The target was a bacterial GIY-YIG domain-containing protein.

Target sequence: MWLVYIVECADKSLYTGVTSDLEKRMAAHAAGKGAKYTKPRRPLILRYTETVASRGDALRREAAIKSLNRSGKLTLIDSYKQQAVSLT

Starting minibinder sequence: SAAYRYNEAERKLYANANILVDRYRASGGKLDPEALEEKFREIGKLLGASPKSIETIVANLRAALQ

Here is the predicted structure of the unmutated complex.
Amino acid sequence: MWLVYIVECADKSLYTGVTSDLEKRMAAHAAGKGAKYTKPRRPLILRYTETVASRGDALRREAAIKSLNRSGKLTLIDSYKQQAVSLT
Amino acid sequence: SAAYRYNEAERKLYANANILVDRYRASGGKLDPEALEEKFREIGKLLGASPKSIETIVANLRAALQ
């Protein structure tokens, strides 16, 4: 199982990535071992995830998300928050 | 399965963290960060997330509440 994700960097920029293990990937980012882009832009906030069935589909989806402008990425982030149906 | 449920619980927990971050920012930082973290832990328990996953995500939430 693969995930495509968006993190918000400390400078408010949005970084898109893929992983098969979200916890391990986020820990690597936090330790400065995730990516060149995110290392100097810590701390990071996970803003979006999407489950994808295969690595190939995940790479295609990552490319599609990277091609979006900031507004398009924010629309995905807003849709993700709607999945957090209130418990209160 | 239990593994699927934990993955779904973690996804929902991250989505709830995003809502709390947005509420904190919309308040201009006036909401109490400790109260937000306590609410987040309660949500994590209700979702069946492991204590380790809850505390890992709380650390990320805390960074956003600075």
């Amino acid at each position: 199982m693969w995930l495509v994700y968006i993190v918000e960097c400390a400078d408010k920029s949005l970084y898109t990535g893929v992983t098969s293990d979200l916890e391990k990937r986020m820990a690597a980012h936090a330790a400065g071992k995730g990516a060149k882009y995110t290392k100097p832009r810590r701390p990071l906030i996970l803003r979006y995830t999407e489950t994808v069935a295969s690595r190939g589909d995940a790479l295609r989806r990552e490319a599609a998300i990277k091609s979006l402008n900031r507004s398009g990425k924010l629309t995905l982030i807003d849709s993700y928050k709607q999945q957090a149906v209130s418990l209160t | 399965s239990a593994a699927y449920r934990y993955n779904e619980a973690e996804r929902k927990l991250y989505a709830n963290a995003n809502i709390l971050v947005d509420r904190y920012r919309a308040s201009g930082g006036k909401l109490d960060p400790e109260a937000l973290e306590e609410k987040f832990r309660e949500i994590g328990k209700l979702l069946g997330a492991s204590p380790k996953s809850i505390e890992t995500i709380v650390a990320n939430l805390r960074a956003a509440l600075q």

The structures and binding effects described here, however plausible, were all computed rather than measured.

## Tyr14 to Arg

Mutating binder Tyr14 to Arg, in helix 1, was predicted to impair binding severely, so the starting design remained the reference. The tyrosine ring had rested against target Leu22 and Leu46, whereas the mutant could not be placed reliably on the target. A charged guanidinium group is probably a poor partner for these leucines, since burying it costs hydration that they cannot replace.

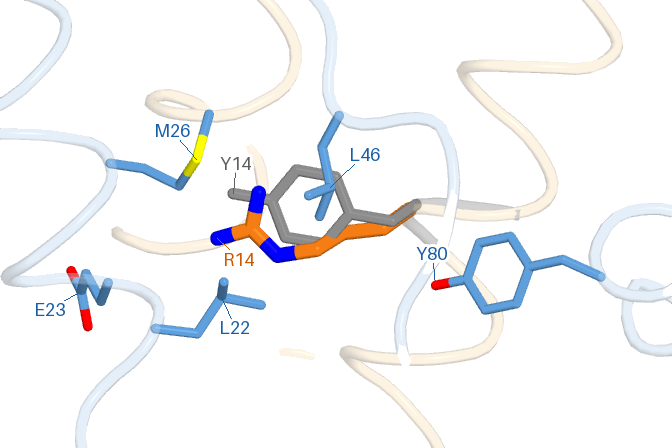
Binder Tyr14 (gray) to Arg (orange), overlaid on the reference pose, with target Leu22, Met26, Leu46 and Tyr80 in blue. These views use one predicted model apiece and draw its polar contacts as dashes; only those that persist from model to model count as bonds in the text.

## Tyr14 to Phe and Ile43 to Met

The mutant combining Tyr14 to Phe with Ile43 to Met, in helix 2, scored below the reference. Tyr14 had lain on the target's leucine patch and Ile43 against target Leu87, but the new complex was too uncertain to interpret. Phenylalanine keeps the ring without the hydroxyl, and methionine replaces a branched side chain with a flexible one. Either could have been responsible.

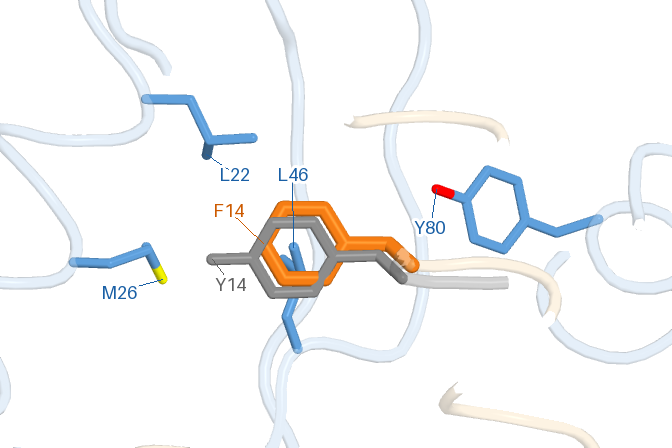
Binder Tyr14 to Phe, with target Leu22, Met26, Leu46 and Tyr80.

## Arg25 to Phe and Leu47 to Ile

With Arg25 to Phe in helix 1 and Leu47 to Ile in helix 2, the design was less likely to bind, by the model. Arg25 had formed a salt bridge with target Glu8, despite lying near the target's positive Lys12 and Arg47, and binder Leu47 had touched target Leu87. No dependable arrangement emerged for the mutant. Losing the salt bridge may have outweighed any relief from repulsion, although isoleucine, which is less suited to a helix than leucine, could also have contributed.

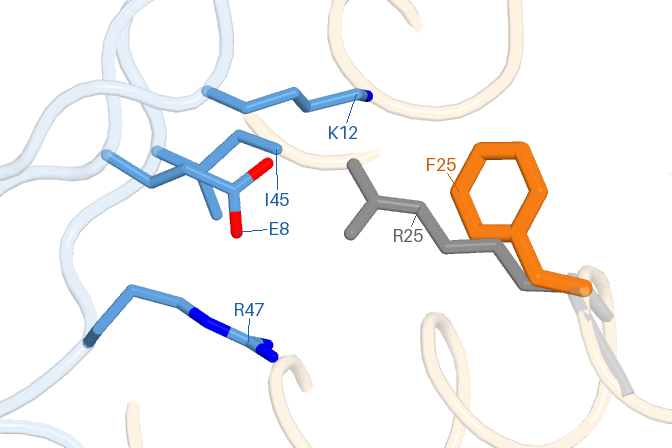
Binder Arg25 to Phe, overlaid on the reference pose, with target Glu8, Lys12, Ile45 and Arg47.

## Ile19 to Val

The predicted effect of Ile19 to Val, in helix 1, was positive, and this mutant became the reference. Valine kept the contact that isoleucine had made with target Lys81, and binder Asp22, already salt-bridged to that lysine, now packed against it too. Shortening the side chain by a carbon may have let the lysine settle closer to the helix.

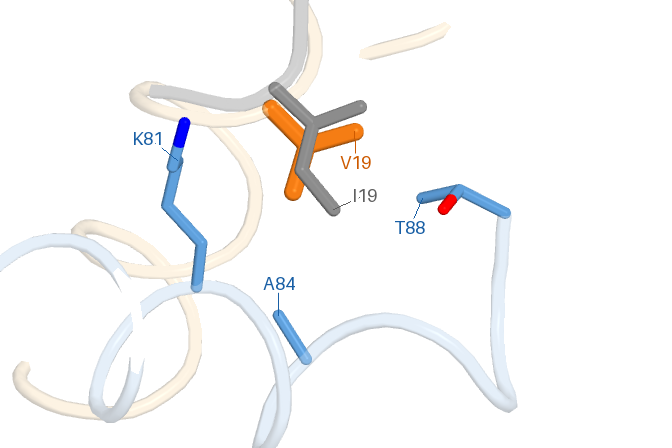
Binder Ile19 to Val, with target Lys81, Ala84 and Thr88.

## Glu10 to Tyr and Ala15 to Leu

Together, Glu10 to Tyr and Ala15 to Leu, both in helix 1, were predicted to impair binding. Glu10 had sat near the like charge of target Glu23, whereas tyrosine lay against target Leu22, Glu23 and Met26. Leu15 kept alanine's contacts with target Tyr80 and Ala84 and also reached Gln83.

Early in the helix, binder Tyr6 and Asn7 gained contacts with target Glu23 and Leu3, respectively. Further along, however, binder Asn16 lost its packing against target Ala84, as did Asn18 and Val19 against target Lys81. The added bulk may have tilted the helix, though neither mutation could be singled out.

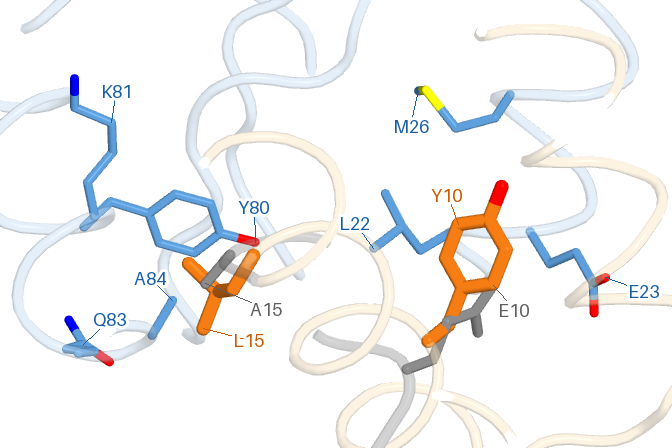
Binder Glu10 to Tyr and Ala15 to Leu, with target Leu22, Glu23, Met26, Tyr80, Gln83 and Ala84.

## Asn18 to Ser and Ala64 to Asn

The mutant carrying Asn18 to Ser in helix 1 and Ala64 to Asn in helix 3 scored above the reference and replaced it, with Val19 retained. Serine still hydrogen-bonded to target Arg47, but gave up asparagine's bonds to the backbone of target Leu46 and Arg47 and its packing against Arg47 and Lys81. Ala64 had touched target Pro43 and Ile45; Asn64 stayed against the proline and hydrogen-bonded to the backbone of target Leu44.

Elsewhere, binder Val21 met target Ile45, and binder Thr56 and Asn60 gained hydrogen bonds to target Glu23 and the Leu44 backbone, respectively. Binder Asp22 and Ala63 lost some packing. A smaller residue at 18 and a polar one facing the target's loop may have seated the helices better, but the credit belonged to the pair.

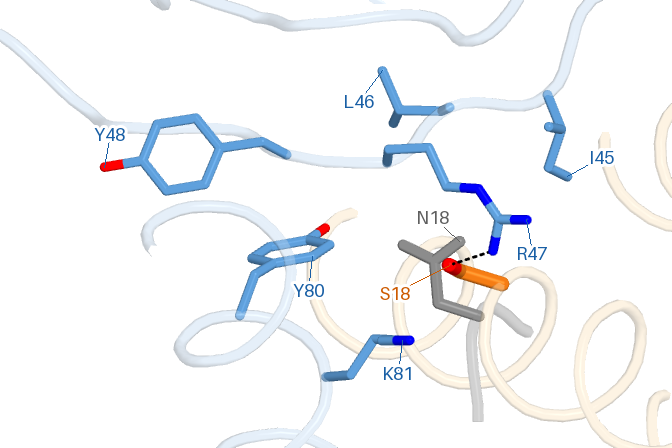
Binder Asn18 to Ser, with target Ile45, Leu46, Arg47 and Lys81.

## Tyr14 to Arg in the new background

Applied to the updated reference, Tyr14 to Arg made the design far less likely to bind, by the model. The ring had by now been covering target Met26 as well as Leu22 and Leu46, and arginine again left the complex poorly defined. The other mutations evidently did not make up for placing a charge on this hydrophobic patch.

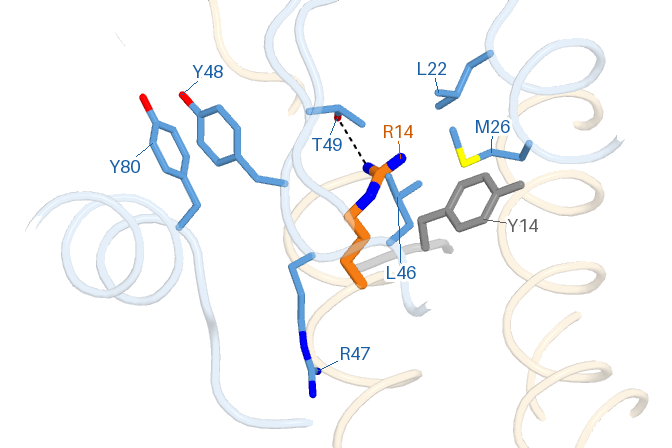
Binder Tyr14 to Arg, with target Leu22, Met26, Leu46 and Tyr80.

## Asn64 to Trp

Changing Asn64 to Trp, near the end of helix 3, had a negative predicted effect. Tryptophan lay against target Leu44 and Ile45, but asparagine's contact with Pro43 and its bond to the Leu44 backbone disappeared, along with the bond from binder Thr56 to target Glu23. This loop seemed better served by a compact hydrogen-bonding partner than by a large aromatic surface.

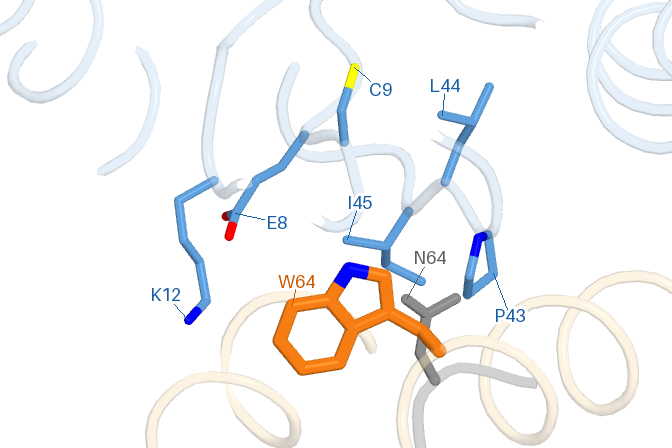
Binder Asn64 to Trp, with target Pro43, Leu44 and Ile45.

## Asn7 to Asp and Asp22 to Ala

The helix 1 mutant with Asn7 to Asp and Asp22 to Ala scored far below the reference. Asn7 had touched target Met1, and Asp22 had formed salt bridges with target Arg47 and Lys81. The model found no convincing placement for the mutant. Removing the carboxylate from between those basic residues was the likelier cause, though this pair alone could not establish that.

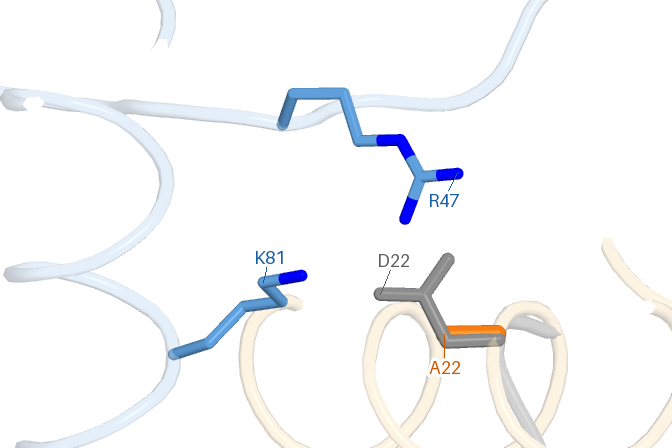
Binder Asp22 to Ala, overlaid on the reference pose, with target Arg47 and Lys81.

## Asn60 to Tyr

Asn60 to Tyr, in helix 3, was predicted to impair binding. The amide had hydrogen-bonded to the backbone of target Leu44, and the ring leaned on target Met26 instead. As at position 64, new aromatic packing apparently did not repay the loss of a polar bond to the loop.

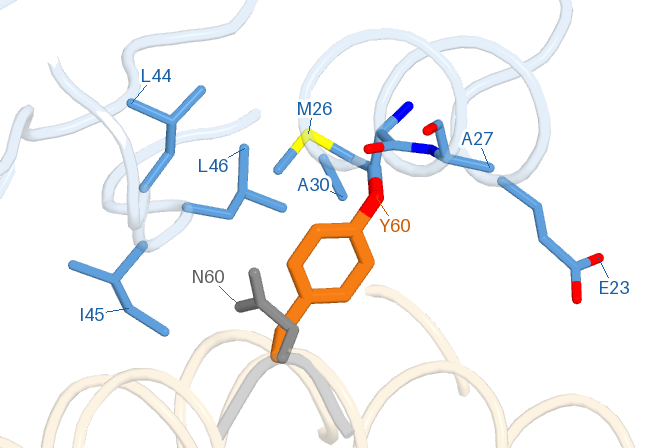
Binder Asn60 to Tyr, with target Glu23, Met26 and Leu44.

## Lys12 to Phe and Ser18 to Gln

The predicted effect of binder Lys12 to Phe with Ser18 to Gln, both in helix 1, was strongly negative. The lysine had made no lasting contact with the target, while Ser18 had hydrogen-bonded to target Arg47. The mutant's position was too uncertain to assign new contacts. Glutamine may have been too long to fit against the target's strand, but an effect of phenylalanine on the binder itself could not be excluded.

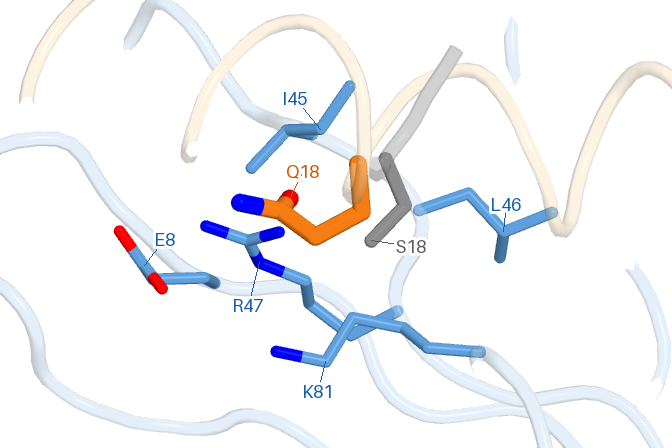
Binder Ser18 to Gln, overlaid on the reference pose, with target Ile45, Leu46, Arg47 and Lys81.

## Asp22 to Ala

On its own, Asp22 to Ala left the design much less likely to bind, by the model. Alanine could not replace the salt bridges to target Arg47 and Lys81, and no well-defined complex resulted. This mutation was therefore sufficient for a large loss without any change at position 7, suggesting that the aspartate anchored helix 1 to the basic patch.

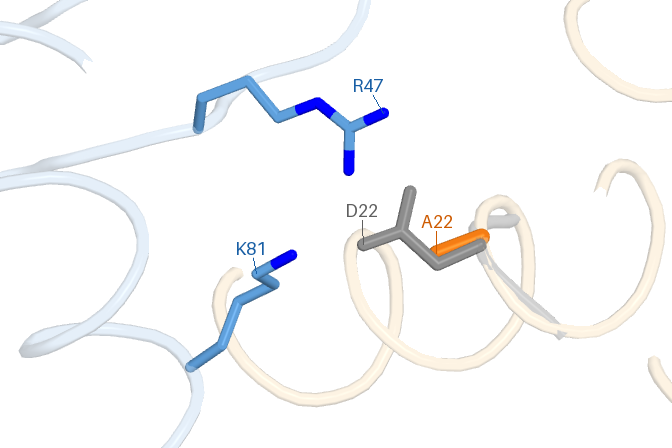
Binder Asp22 to Ala as a single mutation, overlaid on the reference pose, with target Arg47 and Lys81.

## Tyr14 to Val and Ser18 to Asp

Combining Tyr14 to Val with Ser18 to Asp was predicted to impair binding greatly. The tyrosine had spanned target Leu22, Met26 and Leu46, and the serine had bonded to target Arg47; the mutant had no trustworthy placement. Valine is hydrophobic but was probably too short to cover the patch. Aspartate might seem suited to a nearby arginine, yet burying its charge beside the strand could be costly. The two effects could not be separated.

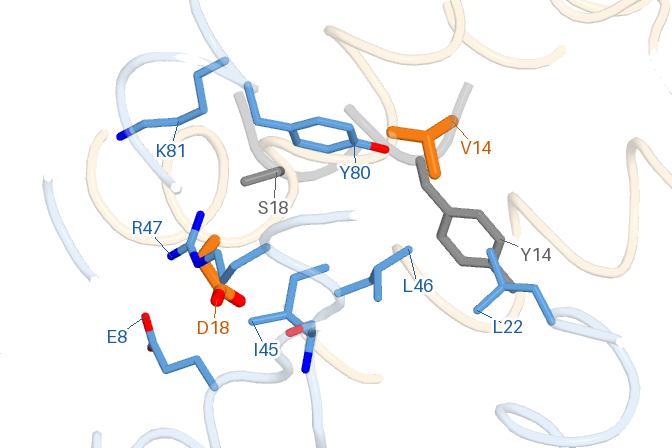
Binder Tyr14 to Val and Ser18 to Asp, overlaid on the reference pose, with target Glu8, Leu22, Leu46 and Arg47.

## Glu10 to Ile

The helix 1 mutant Glu10 to Ile scored far above the reference and took its place. Where glutamate had brought a negative charge close to target Glu23, isoleucine packed against that residue. Binder Arg11 also gained a contact with target Leu3 and a hydrogen bond to the backbone of target Thr49, while the backbone of binder Ala15 bonded to target Tyr80. The bond from binder Thr56 to Glu23 was lost.

Relief of repulsion probably helped the helix settle. The earlier mutant with Tyr10 had also removed this charge and yet scored lower, so either side-chain shape mattered too or the accompanying Leu15 had masked a benefit.

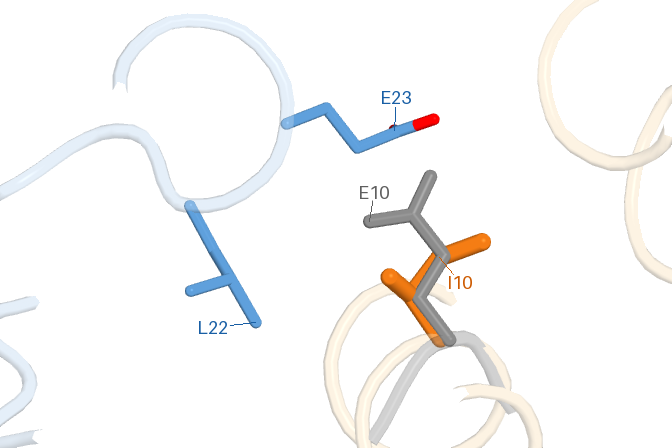
Binder Glu10 to Ile, with target Leu22 and Glu23.

## Tyr6 to Arg and Arg23 to Lys

Tyr6 to Arg with Arg23 to Lys, both in binder helix 1, had a negative predicted effect. Tyr6 had only grazed target Glu23, and arginine found no stable partner despite its complementary charge. Neither residue at binder position 23 engaged the target consistently. The contacts did not explain this result.

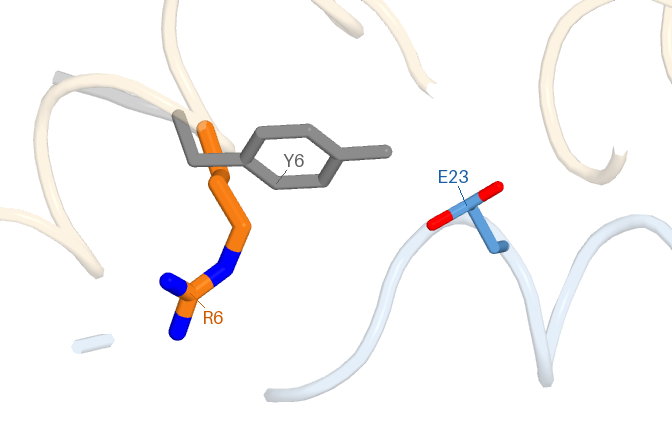
Binder Tyr6 to Arg, with target Glu23.

## Leu47 to Arg

With Leu47 to Arg, in helix 2, the design was less likely to bind, by the model. In this reference the leucine rested against target Val85. Arginine kept that contact and added a hydrogen bond to the backbone of target Gln83, so the contacts alone did not account for the decline. Placing a charge in a nonpolar setting may have cost more than the bond returned.

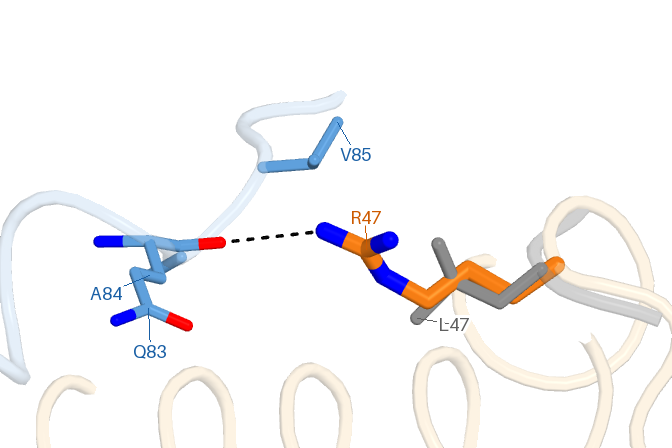
Binder Leu47 to Arg, with target Gln83, Ala84 and Val85.

## What the predictions favored

The best design of the series carried Glu10 to Ile, Asn18 to Ser, Ile19 to Val and Ala64 to Asn. It scored far above the start, and its interface was predicted with confidence.

Final sequence: SAAYRYNEAIRKLYANASVLVDRYRASGGKLDPEALEEKFREIGKLLGASPKSIETIVANLRANLQ

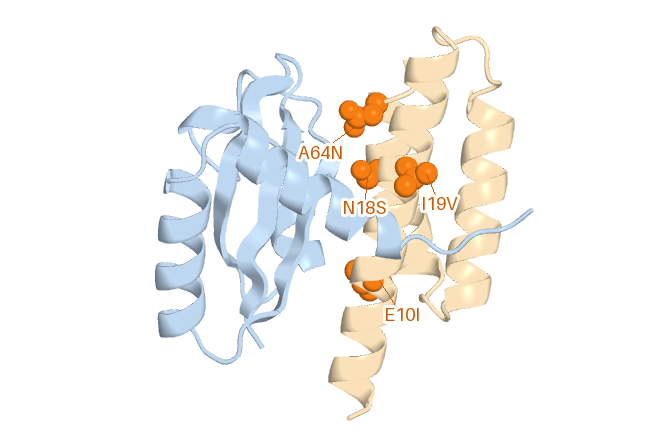
The final complex, with the target in pale blue, the binder in pale orange and the side chains that differ from the start as orange spheres.

Binder helix 1 carried most of the modelled interface. The predictions favored tyrosine at 14 over target Leu22, Met26 and Leu46, an acidic residue at 22 between target Arg47 and Lys81, and a nonpolar isoleucine at 10 beside target Glu23. Small side chains suited the intervening stretch: alanine at 15, serine at 18 and valine at 19, although 15 and 18 were only varied alongside other mutations. Binder Arg11, never varied, engaged target Leu3, Thr49, Tyr80 and Gln83, and binder Arg25 paired with target Glu8.

On helix 3, the predictions preferred asparagines at 60 and 64, bonded to the backbone of target Leu44. On helix 2, they favored keeping the hydrophobic Ile43 and Leu47 against target Leu87 and Val85. They argued against arginine at 14 or 47, glutamate at 10, removal of the carboxylate at 22, and large aromatic residues at 60 or 64, even where a substitution brought new contacts.